The target is an alpha/beta hydrolase from Alphaproteobacteria.

Target sequence: MRPAALDLPEHETEQDARPSRKQFVDIGGLDLAYVEIAGSEPPLVLVHGFTDTSRSFSLLVPYLAGRRLIMPDLRGHGASQAGEDCAVADFAEDIAGLIRRLRLDRPVLVGHSLGAMVSIALAARHPELIGGLVVVAGTLKTGFAPDHPLVAGVAALRDPIAPADPFYDWWHACGPGVPRAFLAAMAQDASAMPAARWRAILEEIRRTDLTAAARAVRVRTLIIAGACDPLFGEAHQQALAQALAGSRLVWAEHCGHNPHWEDPAFVAEAIVEMMPRLGE

Starting minibinder sequence: SAREELEALIEEIFEQIREGPRGRDNAAFVDEFIDILYDFYELLATSPDDEEAYRRLLERLERLVS

Predicted structure:
Amino acid sequence: MRPAALDLPEHETEQDARPSRKQFVDIGGLDLAYVEIAGSEPPLVLVHGFTDTSRSFSLLVPYLAGRRLIMPDLRGHGASQAGEDCAVADFAEDIAGLIRRLRLDRPVLVGHSLGAMVSIALAARHPELIGGLVVVAGTLKTGFAPDHPLVAGVAALRDPIAPADPFYDWWHACGPGVPRAFLAAMAQDASAMPAARWRAILEEIRRTDLTAAARAVRVRTLIIAGACDPLFGEAHQQALAQALAGSRLVWAEHCGHNPHWEDPAFVAEAIVEMMPRLGE
Amino acid sequence: SAREELEALIEEIFEQIREGPRGRDNAAFVDEFIDILYDFYELLATSPDDEEAYRRLLERLERLVS
Repeated sequence: MRPAALDLPEHETEQDARPSRKQFVDIGGLDLAYVEIAGSEPPLVLVHGFTDTSRSFSLLVPYLAGRRLIMPDLRGHGASQAGEDCAVADFAEDIAGLIRRLRLDRPVLVGHSLGAMVSIALAARHPELIGGLVVVAGTLKTGFAPDHPLVAGVAALRDPIAPADPFYDWWHACGPGVPRAFLAAMAQDASAMPAARWRAILEEIRRTDLTAAARAVRVRTLIIAGACDPLFGEAHQQALAQALAGSRLVWAEHCGHNPHWEDPAFVAEAIVEMMPRLGE
Repeated sequence: SAREELEALIEEIFEQIREGPRGRDNAAFVDEFIDILYDFYELLATSPDDEEAYRRLLERLERLVS
């Protein structure tokens, strides 16, 4: 039975009321929010990174015009319910549940950062569910030492986390071409996550080693890496390419950790090369 | 056409929010703009000749930025 809390947004007054595009699906005891854009099959499922929401792909969408897109919020992010667990495998089972409930026919998974780790785990655990894998700014394992800036920064966060917190100058560092209003909205999304959830998810990410899972992946795989990524540099991307047999590694030459923000045209072009041509 | 006017306004908004600090940097504005953007790309994919649908989106976007 669906929870009553998912019924409807309130109707606006006499003004042109517009419901949020976010839809909800019960994946078996947890409601996930997602955004869908209708278009050509196969669907692309775009899985966002740590502290983000489906908004993370909004700059990429224009370059994927014509294709069917599904952009979920991971549990505990955005409009999705938090659940009690937040391991990478829990996120992977959530997205598998979404694929099944929406009856998506072997979508291509596009995962960014944590979403890349989730997508690798999903592809290994449920190879029959997907038709392709795209790993954007990913890793097999973080290797973060206790004094790593992300670890230290997350440990220092206190509720309420201000959207203007100076930590975002580092966490969302990117090239000057990324719109400031977009970055402000991403900071609002991140600040809506309680500090305890930031810490719990980061600990699960740090405990995860996807080396064995990646070696089990058999689906066609593309790796997109920012050449200037301060989190997951060249050694991480070479390890991914080694473990993901037959994968293709491409470099977004001037991008850091968020190539889908900084050079969405490049990211989309690489994805489209592994996709069927759009119909007439 | 309404489609062409909508495309132009979308591009103008992207340039404005790229250029620097304006009074339009809250999450509600970005959410509504993204929703309009998604509706536009959905129309291009499913009903590319529906000028009335583009006109309704354009009016929505014009209200957002007024």

All structures here are modelled, and every effect on binding is a computed judgment of the interface, not a measurement.

The first candidate, R63E, is predicted to bind about as well as the starting design. Arg63, on the binder's third helix, lies against the target's Asp16 and forms a salt bridge with it. Glutamate reverses the charge and finds no lasting partner, so the bridge appears to contribute little. The starting sequence remains the working design.

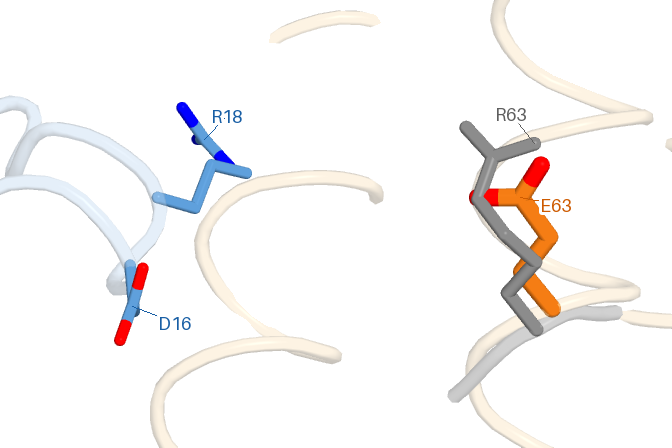
R63E near the target's Asp16 and Arg18, with the old side chain in gray, the new one in orange and target residues in blue. Each close-up shows one of several predicted models, with close polar atoms joined by dashes; some don't hold up in repeat predictions, and the text doesn't count them.

With I17M+E42K, the binder is predicted to bind worse. On the first helix, methionine touches the target's Pro179 as isoleucine did. On the second, Glu42 had formed a salt bridge with the target's Arg21 and both touched and hydrogen-bonded to the backbone of its Ala38; lysine keeps none of this. The binder shifts, and its Tyr41 picks up the target's Val61. A positive charge beside Arg21 is the likelier culprit, although the two replacements cannot be separated. Neither is kept.

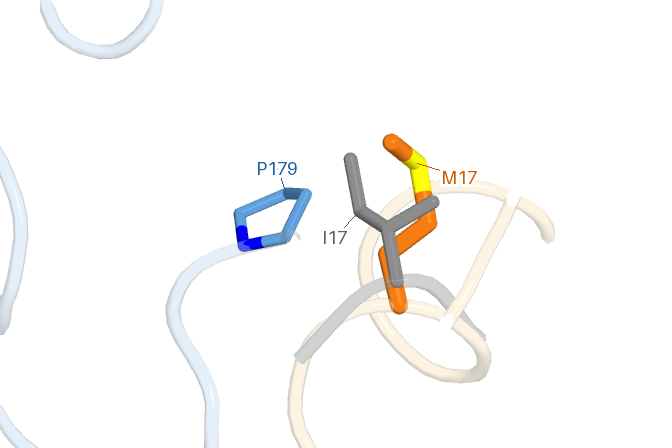
I17M beside the target's Pro179, with the old binder laid onto the new pose.

R63D leaves predicted binding essentially unchanged. Like glutamate, aspartate gives up the salt bridge to the target's Asp16 and makes no steady contact in its place. Two acidic replacements with the same result suggest that this bridge is dispensable. Arg63 stays, since nothing is gained.

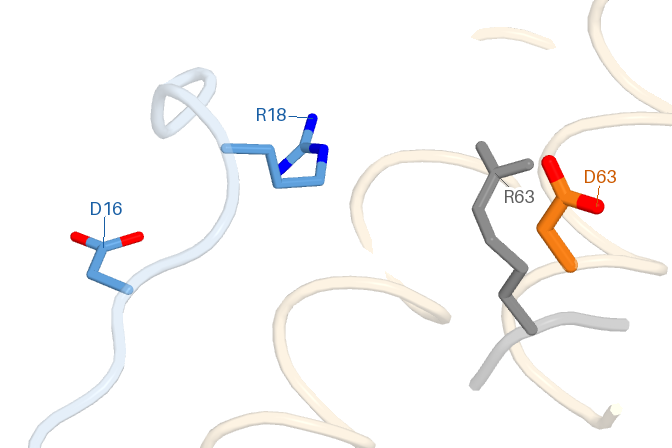
R63D with the target's Asp16 and Arg18.

The Y38K candidate is predicted to bind far worse. Tyr38, on the binder's second helix, nestles among the target's Arg21, Val35, Ile37, Ser58, Val61 and Met71. With lysine there, the binder cannot be placed reliably at all. A broad aromatic ring suits this largely nonpolar patch, whereas a slender, flexible lysine would probably fill it poorly and bring a positive charge close to Arg21. Tyrosine is retained.

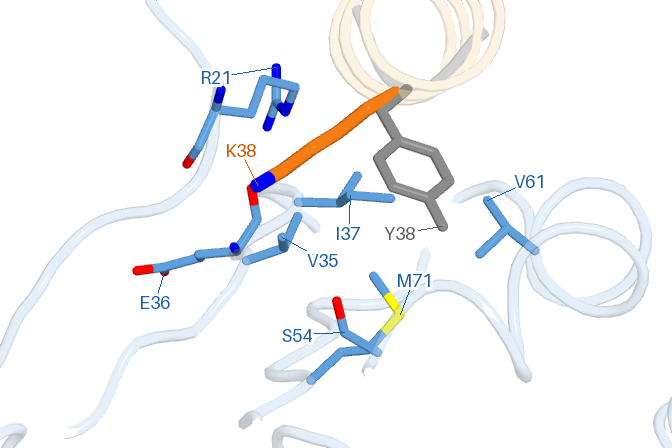
Y38K laid onto the earlier design's pose, among target residues including Arg21, Val35, Ile37, Val61 and Met71.

D31N+L37M, both on the second helix, is predicted to bind better. Asp31 formed a salt bridge with the target's Arg55, and neutral asparagine holds the same partner through a hydrogen bond. The binder's Leu37 only grazed the target's Ser58 and Pro62, while the longer, more flexible methionine settles against Pro62. Closer nonpolar packing may explain the gain, but neither replacement is tested alone, so the credit belongs to the pair. This candidate becomes the working design.

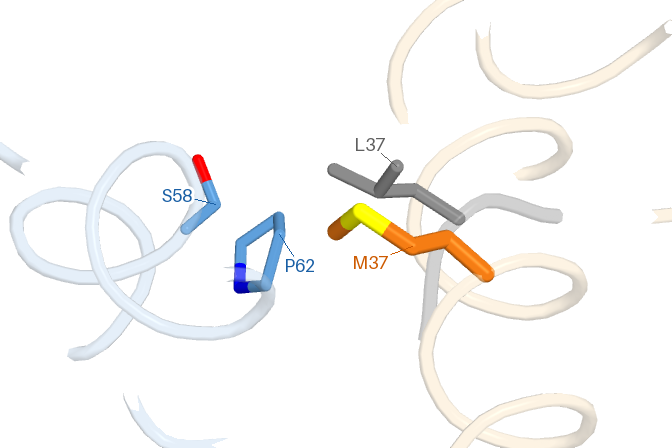
L37M beside the target's Ser58 and Pro62.

For E42F, the prediction is much worse binding than the working design. Phenylalanine can reproduce neither glutamate's salt bridge to the target's Arg21 nor its hydrogen bond to the Ala38 backbone, and the complex no longer has a dependable modelled arrangement. This site seems to need a polar partner, and the bulky ring may also crowd it. The replacement is dropped.

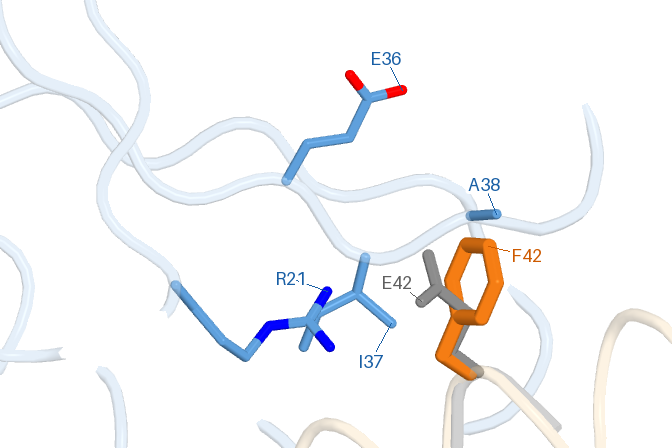
E42F laid onto the earlier design's pose, near the target's Arg21, Glu36, Ile37 and Ala38.

The candidate carrying I17L is predicted to bind better. Leucine rests against the target's Pro179, just as isoleucine did, and the binder shifts on the target. The contacts alone do not explain the improvement. Leucine branches farther from the backbone and generally suits helices better, which may let the first helix sit more comfortably. Leu17 joins the working design.

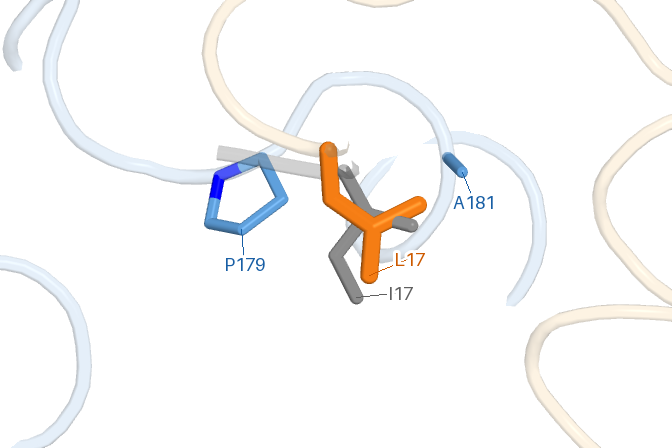
I17L with the target's Pro179 and Ala181.

F14Y+R22V makes no appreciable difference to predicted binding. Phe14, on the binder's first helix, lies against the target's Pro62, whereas tyrosine contacts Leu59. In the loop that follows, the binder's Arg22 has no steady partner, and valine touches the target's Arg180. The changes may each be neutral or may offset one another. Neither is carried forward.

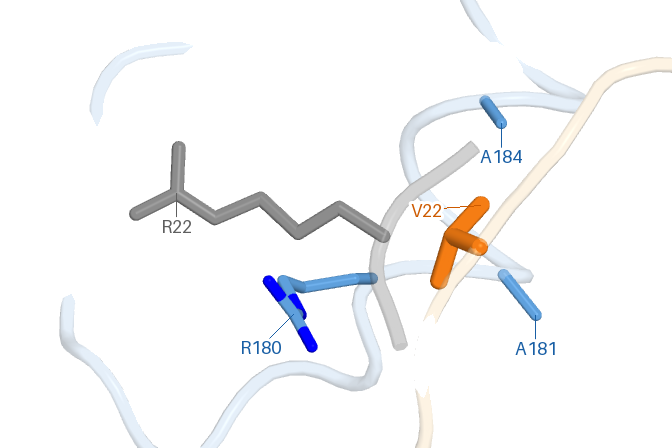
R22V near the target's Arg180, Ala181 and Ala184.

R22Y is also predicted to bind about as well as the working design. Where arginine had no lasting contact, the tyrosine ring reaches the target's Leu8, and elsewhere the binder's Asp35 gains a hydrogen bond to the target's Ser20. Added contacts evidently need not improve an interface, perhaps because those made from a mobile loop cost some freedom of movement. Arg22 remains.

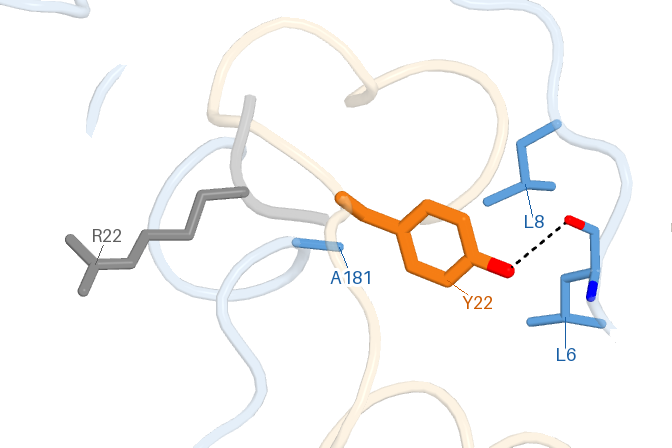
R22Y near the target's Leu6, Leu8 and Ala181, with the old binder laid onto the new pose.

Predicted binding holds steady with E42D. Aspartate is one carbon shorter than glutamate and loses the packing against the target's Ala38, but it preserves the hydrogen bond to that residue's backbone and the salt bridge to Arg21. Taken with the lysine and phenylalanine candidates, this suggests that the carboxylate matters more than the length of the side chain. The working design keeps Glu42.

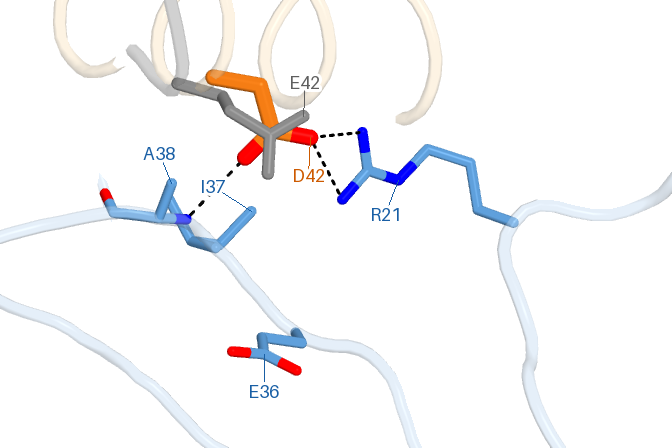
E42D with the target's Arg21, Glu36, Ile37 and Ala38.

A45E is predicted to bind far worse. Ala45, late in the binder's second helix, only brushes the target's Ala38, Gly39 and Gly66. Glutamate presses against both glycines without forming a salt bridge or hydrogen bond. These loops present mostly backbone, so a longer, charged side chain probably crowds them and loses access to water without compensation. Alanine stays.

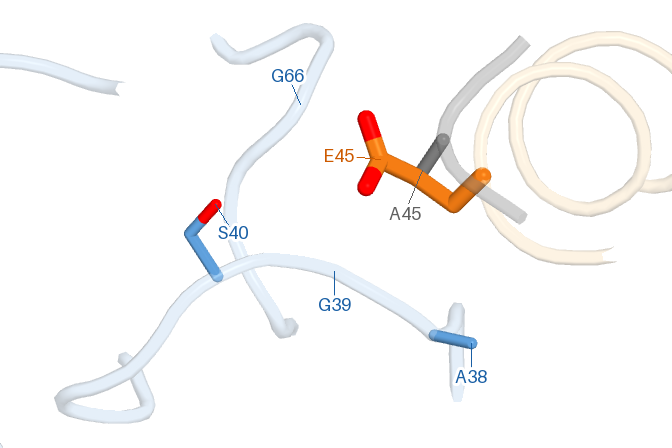
A45E beside the target's Ala38, Gly39, Ser40 and Gly66.

With A27V, the design is predicted to bind better. At the start of the binder's second helix, Ala27 touches only the target's Ala185. Valine's two extra methyl groups extend the contact to Ala184 and Gln188, plausibly filling spare room along a target helix lined with small side chains. The binder's Leu9, Glu12 and Ile13 also come to rest against the target's Leu6. Val27 is adopted into the working design.

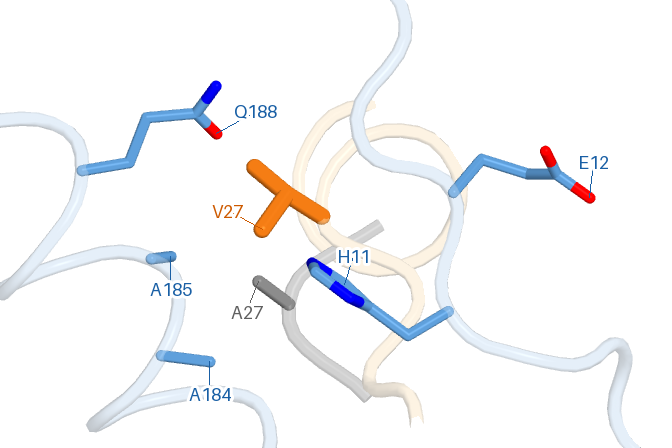
A27V with the target's His11, Glu12, Ala184, Ala185 and Gln188.

The A45R candidate is predicted to bind much worse. In the current working design, Ala45 sits against the target's Gly66; arginine meets the target's Ala38 and Gly39 instead. The binder shifts, and its Leu9, Glu12 and Ile13 lose the target's Leu6. Since long side chains of either charge fare badly here, limited room is a likelier explanation than the sign of the charge. The replacement is discarded.

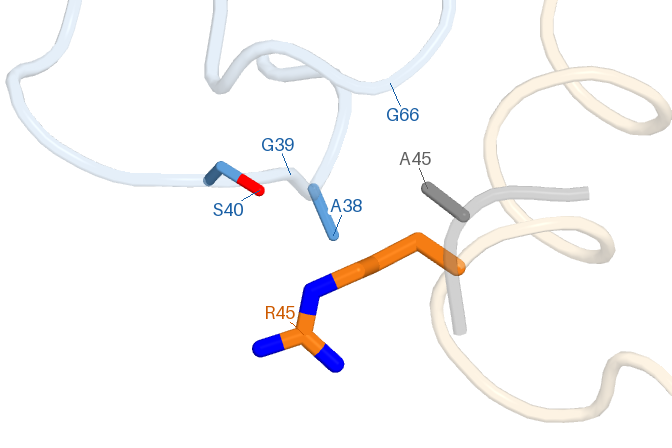
A45R beside the target's Ala38, Gly39, Ser40 and Gly66.

G23D yields roughly the same predicted binding as the working design. Gly23, in the binder's loop between the first two helices, skims the target's Arg180, but aspartate forms no steady contact, even with that opposite charge nearby. The binder shifts and again loses the packing of Leu9, Glu12 and Ile13 on the target's Leu6. That loss has no evident cost here, so it is unlikely by itself to account for the A45R result. Glycine is kept.

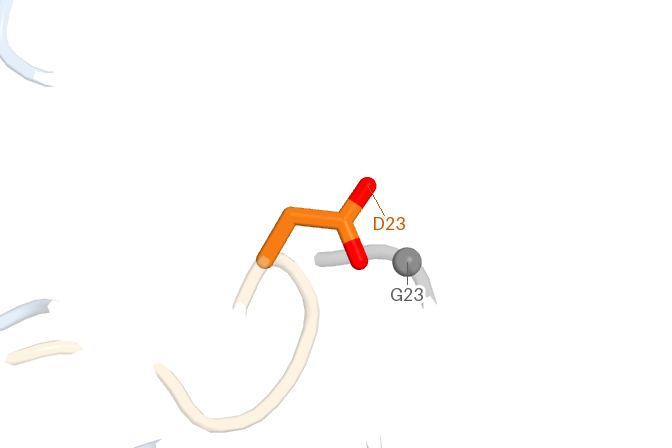
G23D, with the old binder laid onto the new pose and no target residue close enough to be drawn.

The best design overall carries I17L+A27V+D31N+L37M. It has a confidently modelled interface and is predicted to bind far better than the starting design.

Final sequence: SAREELEALIEEIFEQLREGPRGRDNVAFVNEFIDIMYDFYELLATSPDDEEAYRRLLERLERLVS

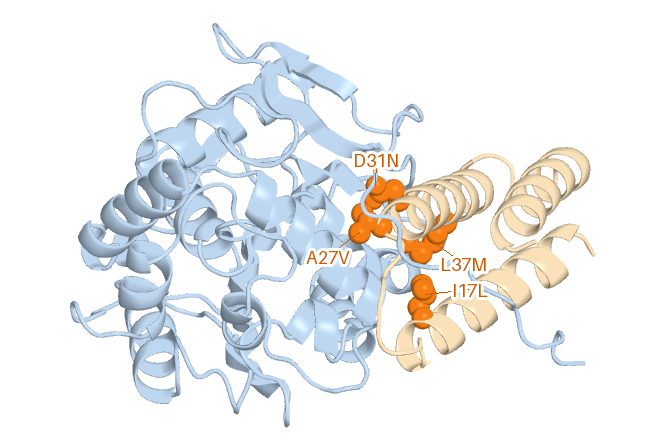
The whole final complex, with the target in pale blue, the binder in pale orange and side chains that differ from the start as orange spheres.

Against this target, the predictions favor an interface built around the binder's second helix. Position 38 calls for a large aromatic side chain, here tyrosine, against the patch formed by the target's Val35, Ile37, Val61 and Met71. Position 42 calls for a carboxylate, from glutamate or aspartate, to engage the target's Arg21 and Ala38 backbone. Position 45 does best as a small residue, here alanine, beside the target's glycine-containing loops.

Around these positions, modest nonpolar changes are favored: valine at 27 against the target's Ala184, Ala185 and Gln188, and leucine at 17 against its Pro179. Methionine at 37 on the target's Pro62 and asparagine at 31 on its Arg55 are supported as a pair. The replacements tried at binder positions 14, 22, 23 and 63 offer no predicted advantage. What the predictions argue against is lysine in place of the ring at 38, loss of the acid at 42, and a long, charged side chain at 45.